The binder, a nanobody, covered a surface of helix, strands and loops on the target, a probable lipoprotein from Bacteroidota. All structures and binding outcomes here were computed, and none was measured.

Target sequence: MEKLKFTLLSLCFVLFSCKNDMKFEKSGWNQKGDLNSYKNRENMLEDLTNNHKLKGISYSKVIDLLGLPENYSDEKFNTLSYNIVTEYGNDIDPVYIKILEIKLTKDSIVENYKIVEIEN

Starting nanobody: QVQLQESGGGLVQAGGSLRLSCAASGNISSINIMGWYRQAPGKEREFVASITSSGRTFYADSVKGRFTISRDNAKNTVYLQMNSLKPEDTAVYYCAVVVDISPRGIIGDPYWGQGTQVTVSS

Numbering ran sequentially along each chain, not by an antibody scheme. At the start, the binder's framework residues Tyr37 and Phe47 lay against the target helix around Ile63. CDR1 and CDR2 gathered around target Asn71 and Tyr72, while CDR3 reached toward target Asn36, Asp93 and Pro94.

Round 1 made the changes Arg104Gln and Gly108Ser in CDR3, and predicted binding was reduced. Binder Arg104 had had no consistent partner, and Gly108 had only grazed target Glu70 and Asn83. The variant could not be placed reliably, and those sparse contacts did not explain why. The starting sequence remained the working design.

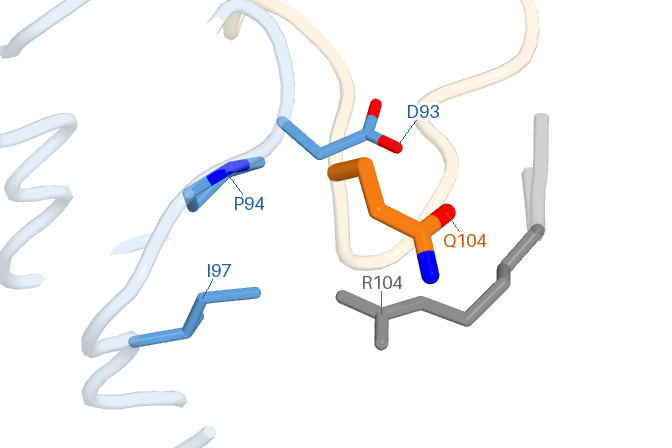
Arg104Gln is overlaid on the earlier design's pose near target Asp93, Pro94 and Ile97, with the old side chain gray, the new one orange and target residues blue. Only one of the repeated predictions is pictured each time, with dashes for its possible hydrogen bonds; the text goes by what most predictions agree on, which may be fewer bonds.

In round 2, Thr52Lys in CDR2 made the modelled interaction weaker. The threonine had rested against the ring of target Tyr72, and the lysine variant gave no dependable complex. A long, charged side chain probably fitted poorly beside that ring, and threonine stayed.

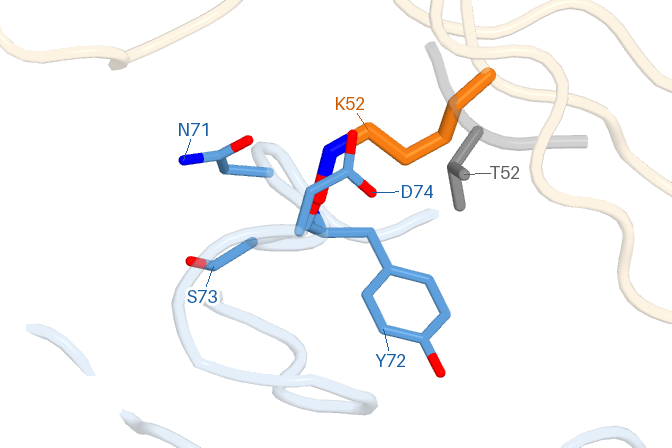
Thr52Lys is shown beside target Asn71, Tyr72, Ser73 and Asp74.

Round 3 tried Ile33Asn in CDR1, and predicted affinity fell. The isoleucine had nestled against target Pro69, Asn71 and Tyr72; with asparagine, the binding geometry was uncertain. The two residues are similar in size, so this patch seemed to need a nonpolar partner. The change was dropped.

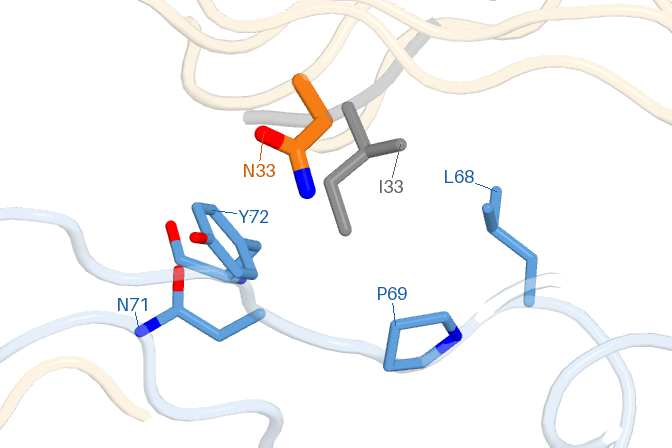
Ile33Asn is shown with target Leu68, Pro69, Asn71 and Tyr72.

Round 4 combined Ser50Gly, Phe58Leu, Ser102Met and Ile107Lys. The variant was predicted to bind worse and was set aside. Binder Ser50 had hydrogen-bonded to target Tyr59, and Phe58 had sat among target Tyr59, Tyr72, Leu104 and Ser108. In CDR3, Ser102 had brushed target Asp93, and Ile107 had covered target Pro94 and Ile97. No trustworthy arrangement emerged, and no single change could be blamed.

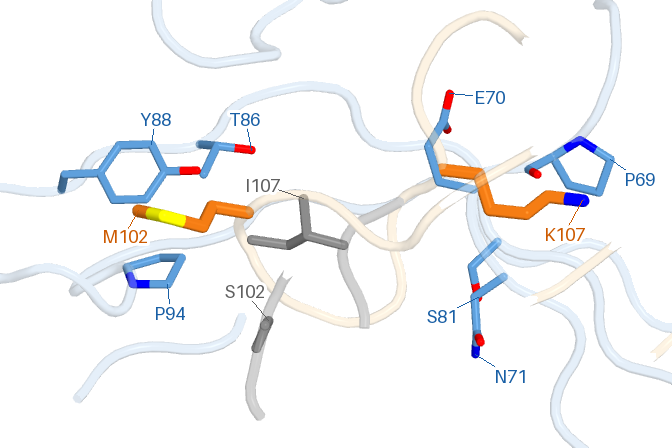
Ile107Lys and Ser102Met are overlaid on the earlier design's pose near target Glu70, Thr86, Tyr88 and Pro94.

With Pro110Gln in round 5, predicted binding was improved. The CDR3 proline had leaned on target Lys32, whereas glutamine hydrogen-bonded to target Glu70 and the backbone of Leu68. Its amide offered bonding that proline's ring cannot, apparently outweighing the loss of binder Asn32's hydrogen bond to target Asn71 and binder Phe58's contact with target Leu104. This became the working design.

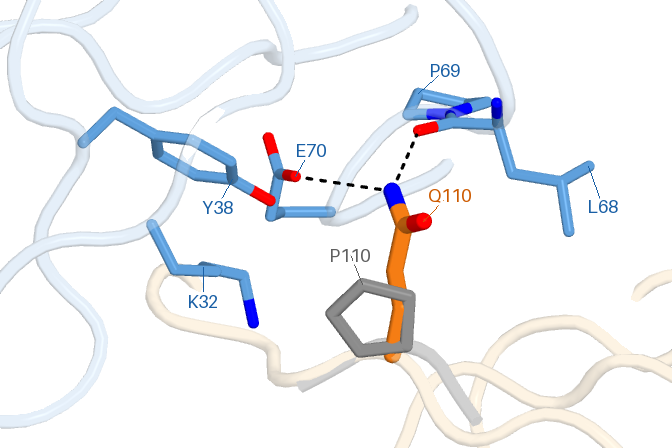
Pro110Gln is shown among target Lys32, Tyr38, Leu68, Pro69 and Glu70.

Round 6 paired Phe58Trp with Asp109Thr and left predicted binding essentially unchanged. Tryptophan still lay against target Tyr59 and Tyr72 and now hydrogen-bonded to target Ser108. Threonine replaced the salt bridge to target Lys32 with a hydrogen bond and stayed against target Asn36. Gains and losses, including some elsewhere, seemed to cancel, and neither change was kept.

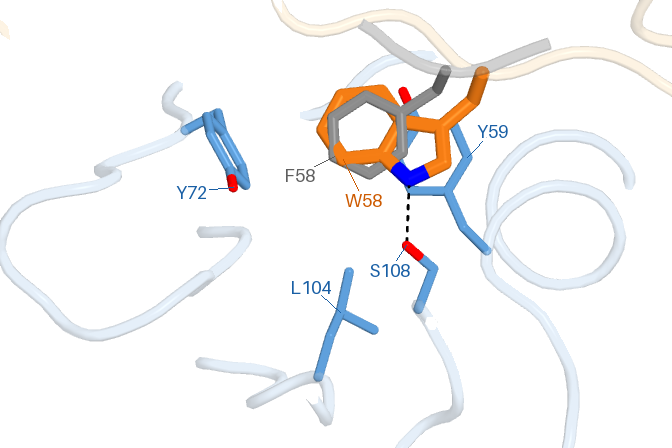
Phe58Trp is shown with target Tyr59, Tyr72, Leu104 and Ser108.

Round 7 introduced Gly108Lys, and predicted affinity fell. Where glycine had hardly reached the target, lysine lay along target Glu70 and Asn71 and bonded through its backbone to target Asn36. Other contacts appeared too, but binder Ile101 left target Asn36, and binder Gly105 lost its backbone bond to target Asn71. The bulky residue may have shifted CDR3 unfavorably, and it was not retained.

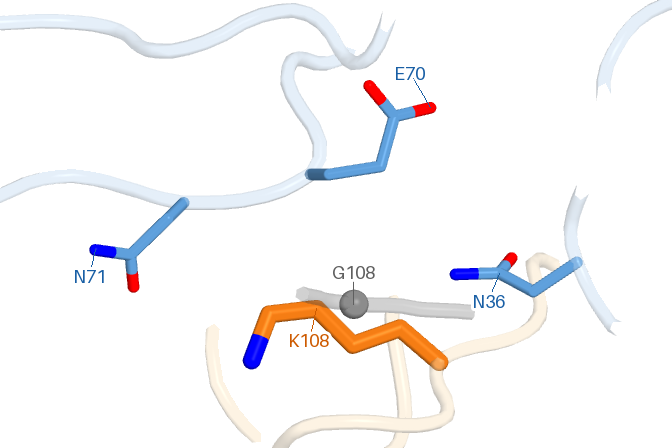
Gly108Lys is shown beside target Asn36, Glu70 and Asn71.

In round 8, Ile33Val, Ser54Met, Pro103Ala and Ile107Val made the modelled interaction much weaker. The valines shortened side chains that had met target Pro69, Asn71 and Tyr72 from CDR1, and target Pro94 and Ile97 from CDR3. Binder Ser54 had hydrogen-bonded to target Asp74, while Pro103 had only skimmed target Asp93. Small losses may have added up, but the complex was too uncertain to tell. The set was discarded.

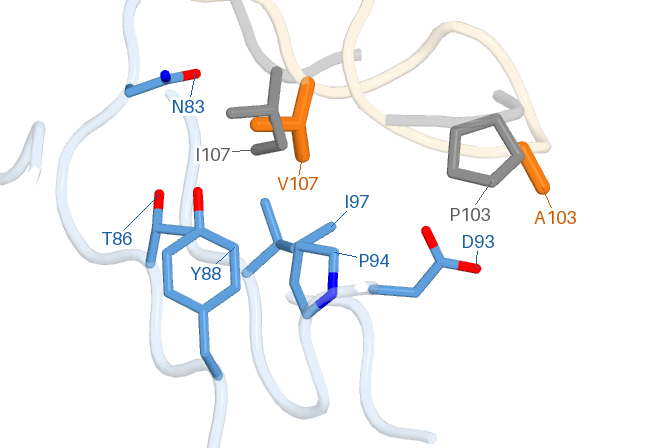
Ile107Val and Pro103Ala are shown near target Thr86, Tyr88, Asp93, Pro94 and Ile97.

Round 9 tested Ser102Asn, and predicted affinity held about level. The serine had made no lasting contact in the working design, and asparagine only brushed target Asp93 and Pro94, presumably too lightly to matter. Serine stayed.

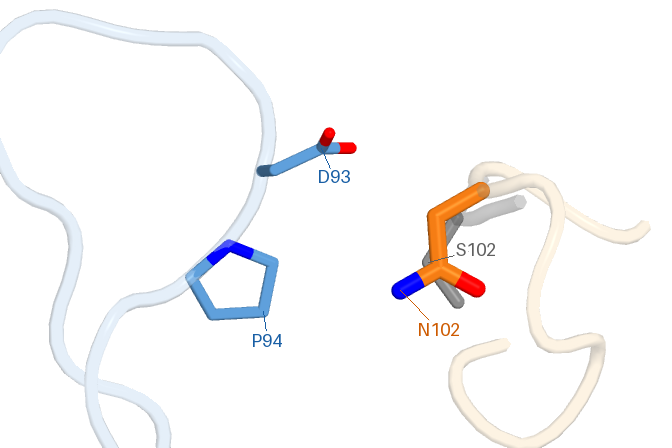
Ser102Asn is shown next to target Asp93 and Pro94.

Round 10 brought in Ser30Arg, Thr57Ala, Ile106Leu and Asp109Glu, and predicted affinity rose. Binder positions 30 and 57 had no regular contact before or after. Position 106 moved from target Ile99 to Ile97, and Glu109 gave up the salt bridge to target Lys32, keeping only a faint touch on target Asn36. Binder Asn32 regained its hydrogen bond to target Asn71, and Gln110 settled against target Leu68. The gain could not be assigned to one change, and all four entered the working design.

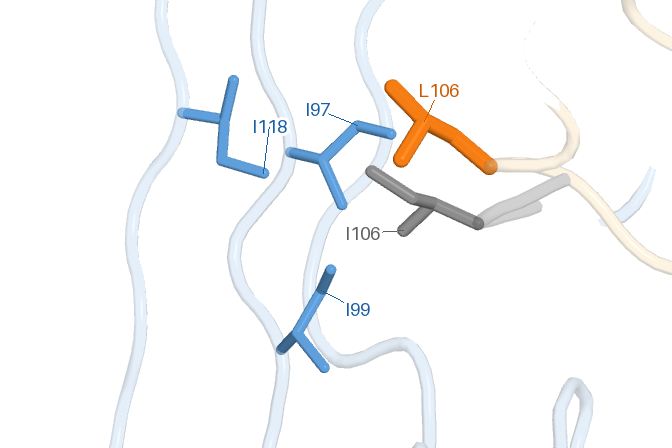
Ile106Leu is shown with target Ile97, Ile99 and Ile118.

Round 11 made the binder changes Asn32Leu, Ser50Ala, Phe58Leu and Tyr59Leu, and predicted binding was sharply reduced. They removed the amide that had bonded to target Asn71 and the Tyr72 backbone, the hydroxyl that had bonded to target Tyr59, and the ring beside target Tyr59 and Tyr72. The binder's own Tyr59 had scarcely met target Ser60. Any of these losses could have contributed; the variant had no credible placement and was dropped.

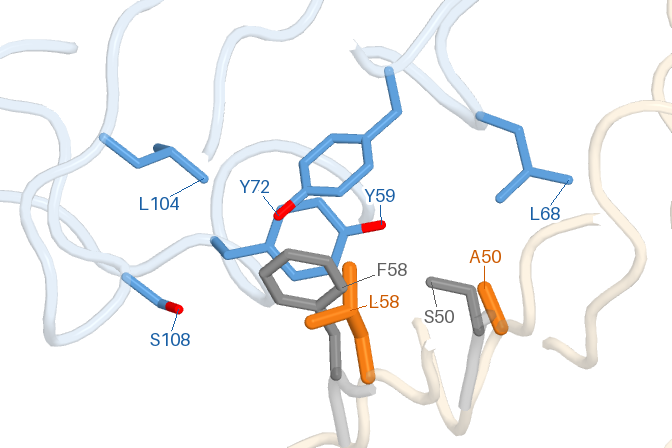
Phe58Leu and Ser50Ala are shown among target Tyr59, Leu68, Tyr72, Leu104 and Ser108.

The round 12 variant, carrying Thr52Ile, Ala96Asp, Leu106Lys and Ile107Val, was predicted to bind worse. Binder Ile52 and Val107 preserved the earlier packing. Lys106 traded contact with target Ile97 for a salt bridge to target Glu101, but approached the like charge of target Lys76. Binder Asp96 pressed on target Leu68, which lost its contacts with binder Gln110. Poorly placed charges were a plausible cause, and the working design stood.

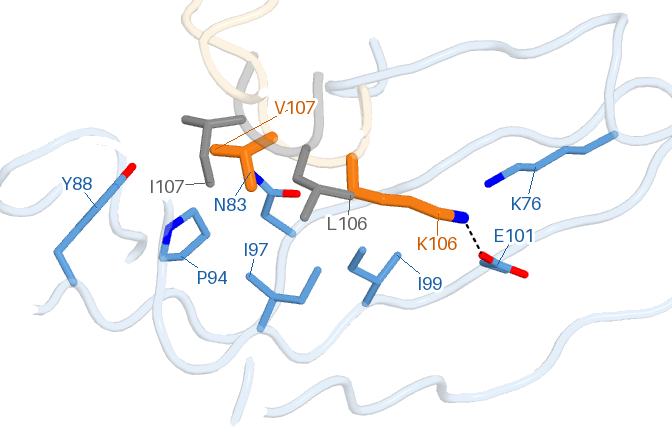
Ile107Val and Leu106Lys are shown near target Lys76, Pro94, Ile97, Ile99 and Glu101.

Round 13 paired Arg104Ser with Gly108Ser, and the modelled interaction got stronger. Both positions had been marginal contacts. Binder Ser104 now hydrogen-bonded to target Asp93 through backbone and side chain, and binder Ser108 lay against target Glu70 and bonded to its backbone. Binder Arg56 also bonded to the backbone of target Thr105. Both changes were carried forward. Gly108Ser had also been in the weaker round 1 variant, so the difference probably lay in the residue at 104 or the changes adopted since.

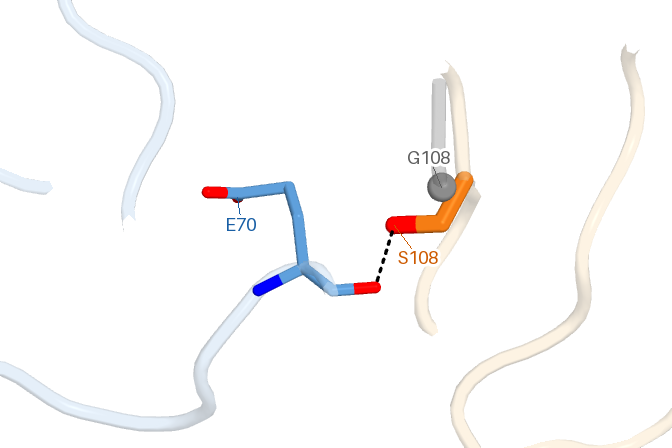
Gly108Ser is shown beside target Glu70.

With Asn32Ala and Ile107Val in round 14, predicted affinity fell steeply. Alanine lost the hydrogen bonds to target Asn71 and the Tyr72 backbone, while valine kept isoleucine's contacts with target Asn36 and Pro94. That pointed to binder Asn32 as the likelier cause, although neither change was tested alone. Neither was kept.

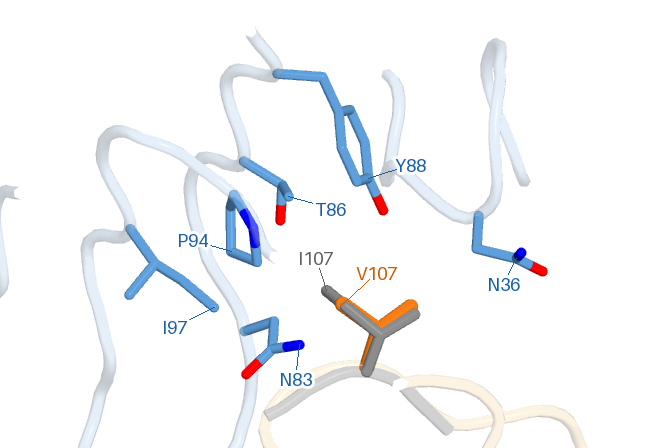
Ile107Val is shown with target Asn36, Asn83, Thr86, Tyr88, Pro94 and Ile97.

Round 15 tried Gly55Tyr and Glu109Gln, and predicted binding was about the same. Binder position 55 found no stable partner with either residue, and position 109 only grazed target Asn36, charged or neutral. Both seemed peripheral, and the working design was left as it was.

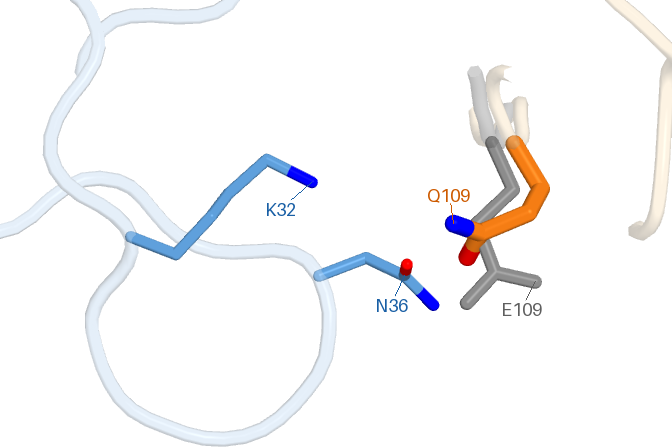
Glu109Gln is shown near target Lys32 and Asn36.

Round 16 combined Asn32Phe, Ser102Gly, Leu106Ile and Glu109Pro, and the variant was predicted to bind far worse. Binder Asn32 again lost its amide. Ser102 had by then been touching target Ile92 and bonding to Asp93, and binder Leu106 had met target Ile97 and bonded through its backbone to Asn83. Glu109 had made little contact, though proline could have strained CDR3. The complex was too uncertain to separate these possibilities, and the set was dropped.

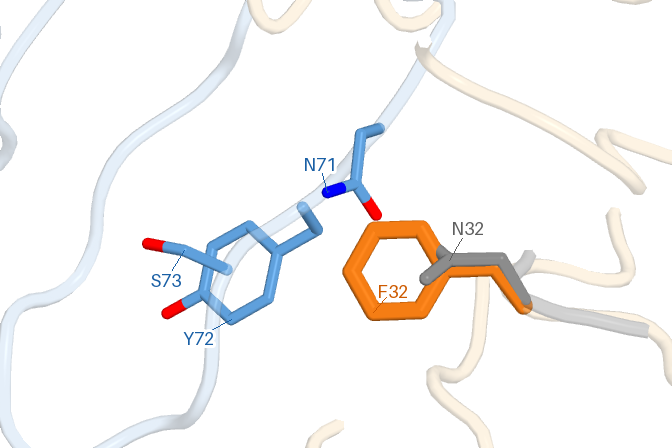
Asn32Phe is overlaid on the earlier design's pose beside target Asn71, Tyr72 and Ser73.

In round 17, Ser102Lys reduced predicted binding. Lysine formed a salt bridge with target Asp93, but the serine's hydrogen bond to that residue and its contact with target Ile92 disappeared, as did binder Ser104's bonds to Asp93. The charge pair apparently did not repay the loss of that close network, so serine stayed.

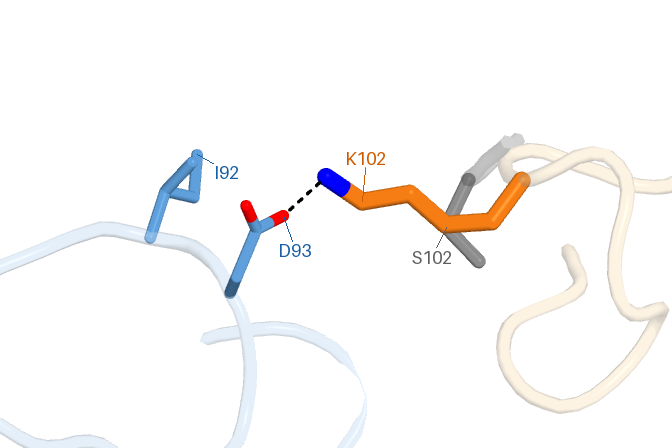
Ser102Lys is shown with target Ile92 and Asp93.

The best design overall came from round 13 and carried Ser30Arg, Thr57Ala, Arg104Ser, Ile106Leu, Gly108Ser, Asp109Glu and Pro110Gln. It was predicted to bind far better than the start, with a confidently modelled interface.

Final sequence: QVQLQESGGGLVQAGGSLRLSCAASGNISRINIMGWYRQAPGKEREFVASITSSGRAFYADSVKGRFTISRDNAKNTVYLQMNSLKPEDTAVYYCAVVVDISPSGLISEQYWGQGTQVTVSS

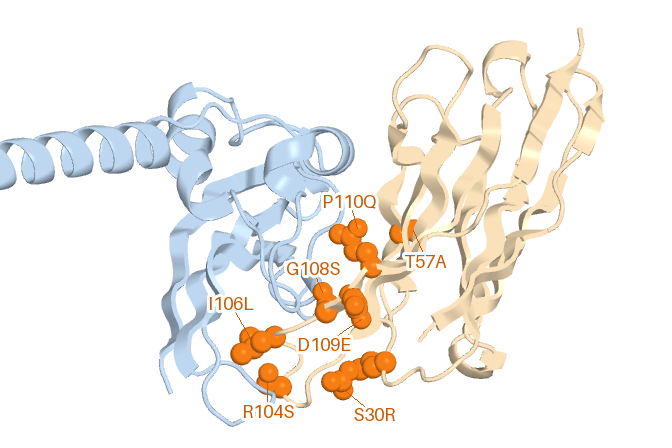
The whole final complex is shown with the target pale blue, the binder pale orange and side chains that differ from the start as orange spheres.

Around target Asn71 and Tyr72, the predictions favored keeping the binder's original residues: a hydrogen-bonding amide at 32, a hydrophobic side chain at 33 and a compact threonine at 52. Nearby, binder Ser50 and Arg56 supplied hydrogen bonds, and an aromatic ring at 58 appeared to suit the target's tyrosines, though none of these was tested alone. Framework Tyr37, Phe47 and Trp112, never varied, covered the patch around target Ile63 and Leu68.

In CDR3, the predictions favored small hydroxyl side chains at 102 and 104 facing target Asp93, and at 108 facing target Glu70. They also favored aliphatic residues at 106 and 107 against target Ile97 and Pro94, and glutamine at 110 beside target Leu68. They disfavored lysine at binder positions 52, 102 and 108, asparagine at 33, and every combination that replaced Asn32 or put a charge at 96, 106 or 107. Even beside the target's acidic residues, short, neutral hydrogen-bonding side chains were predicted to serve better than long, positive ones.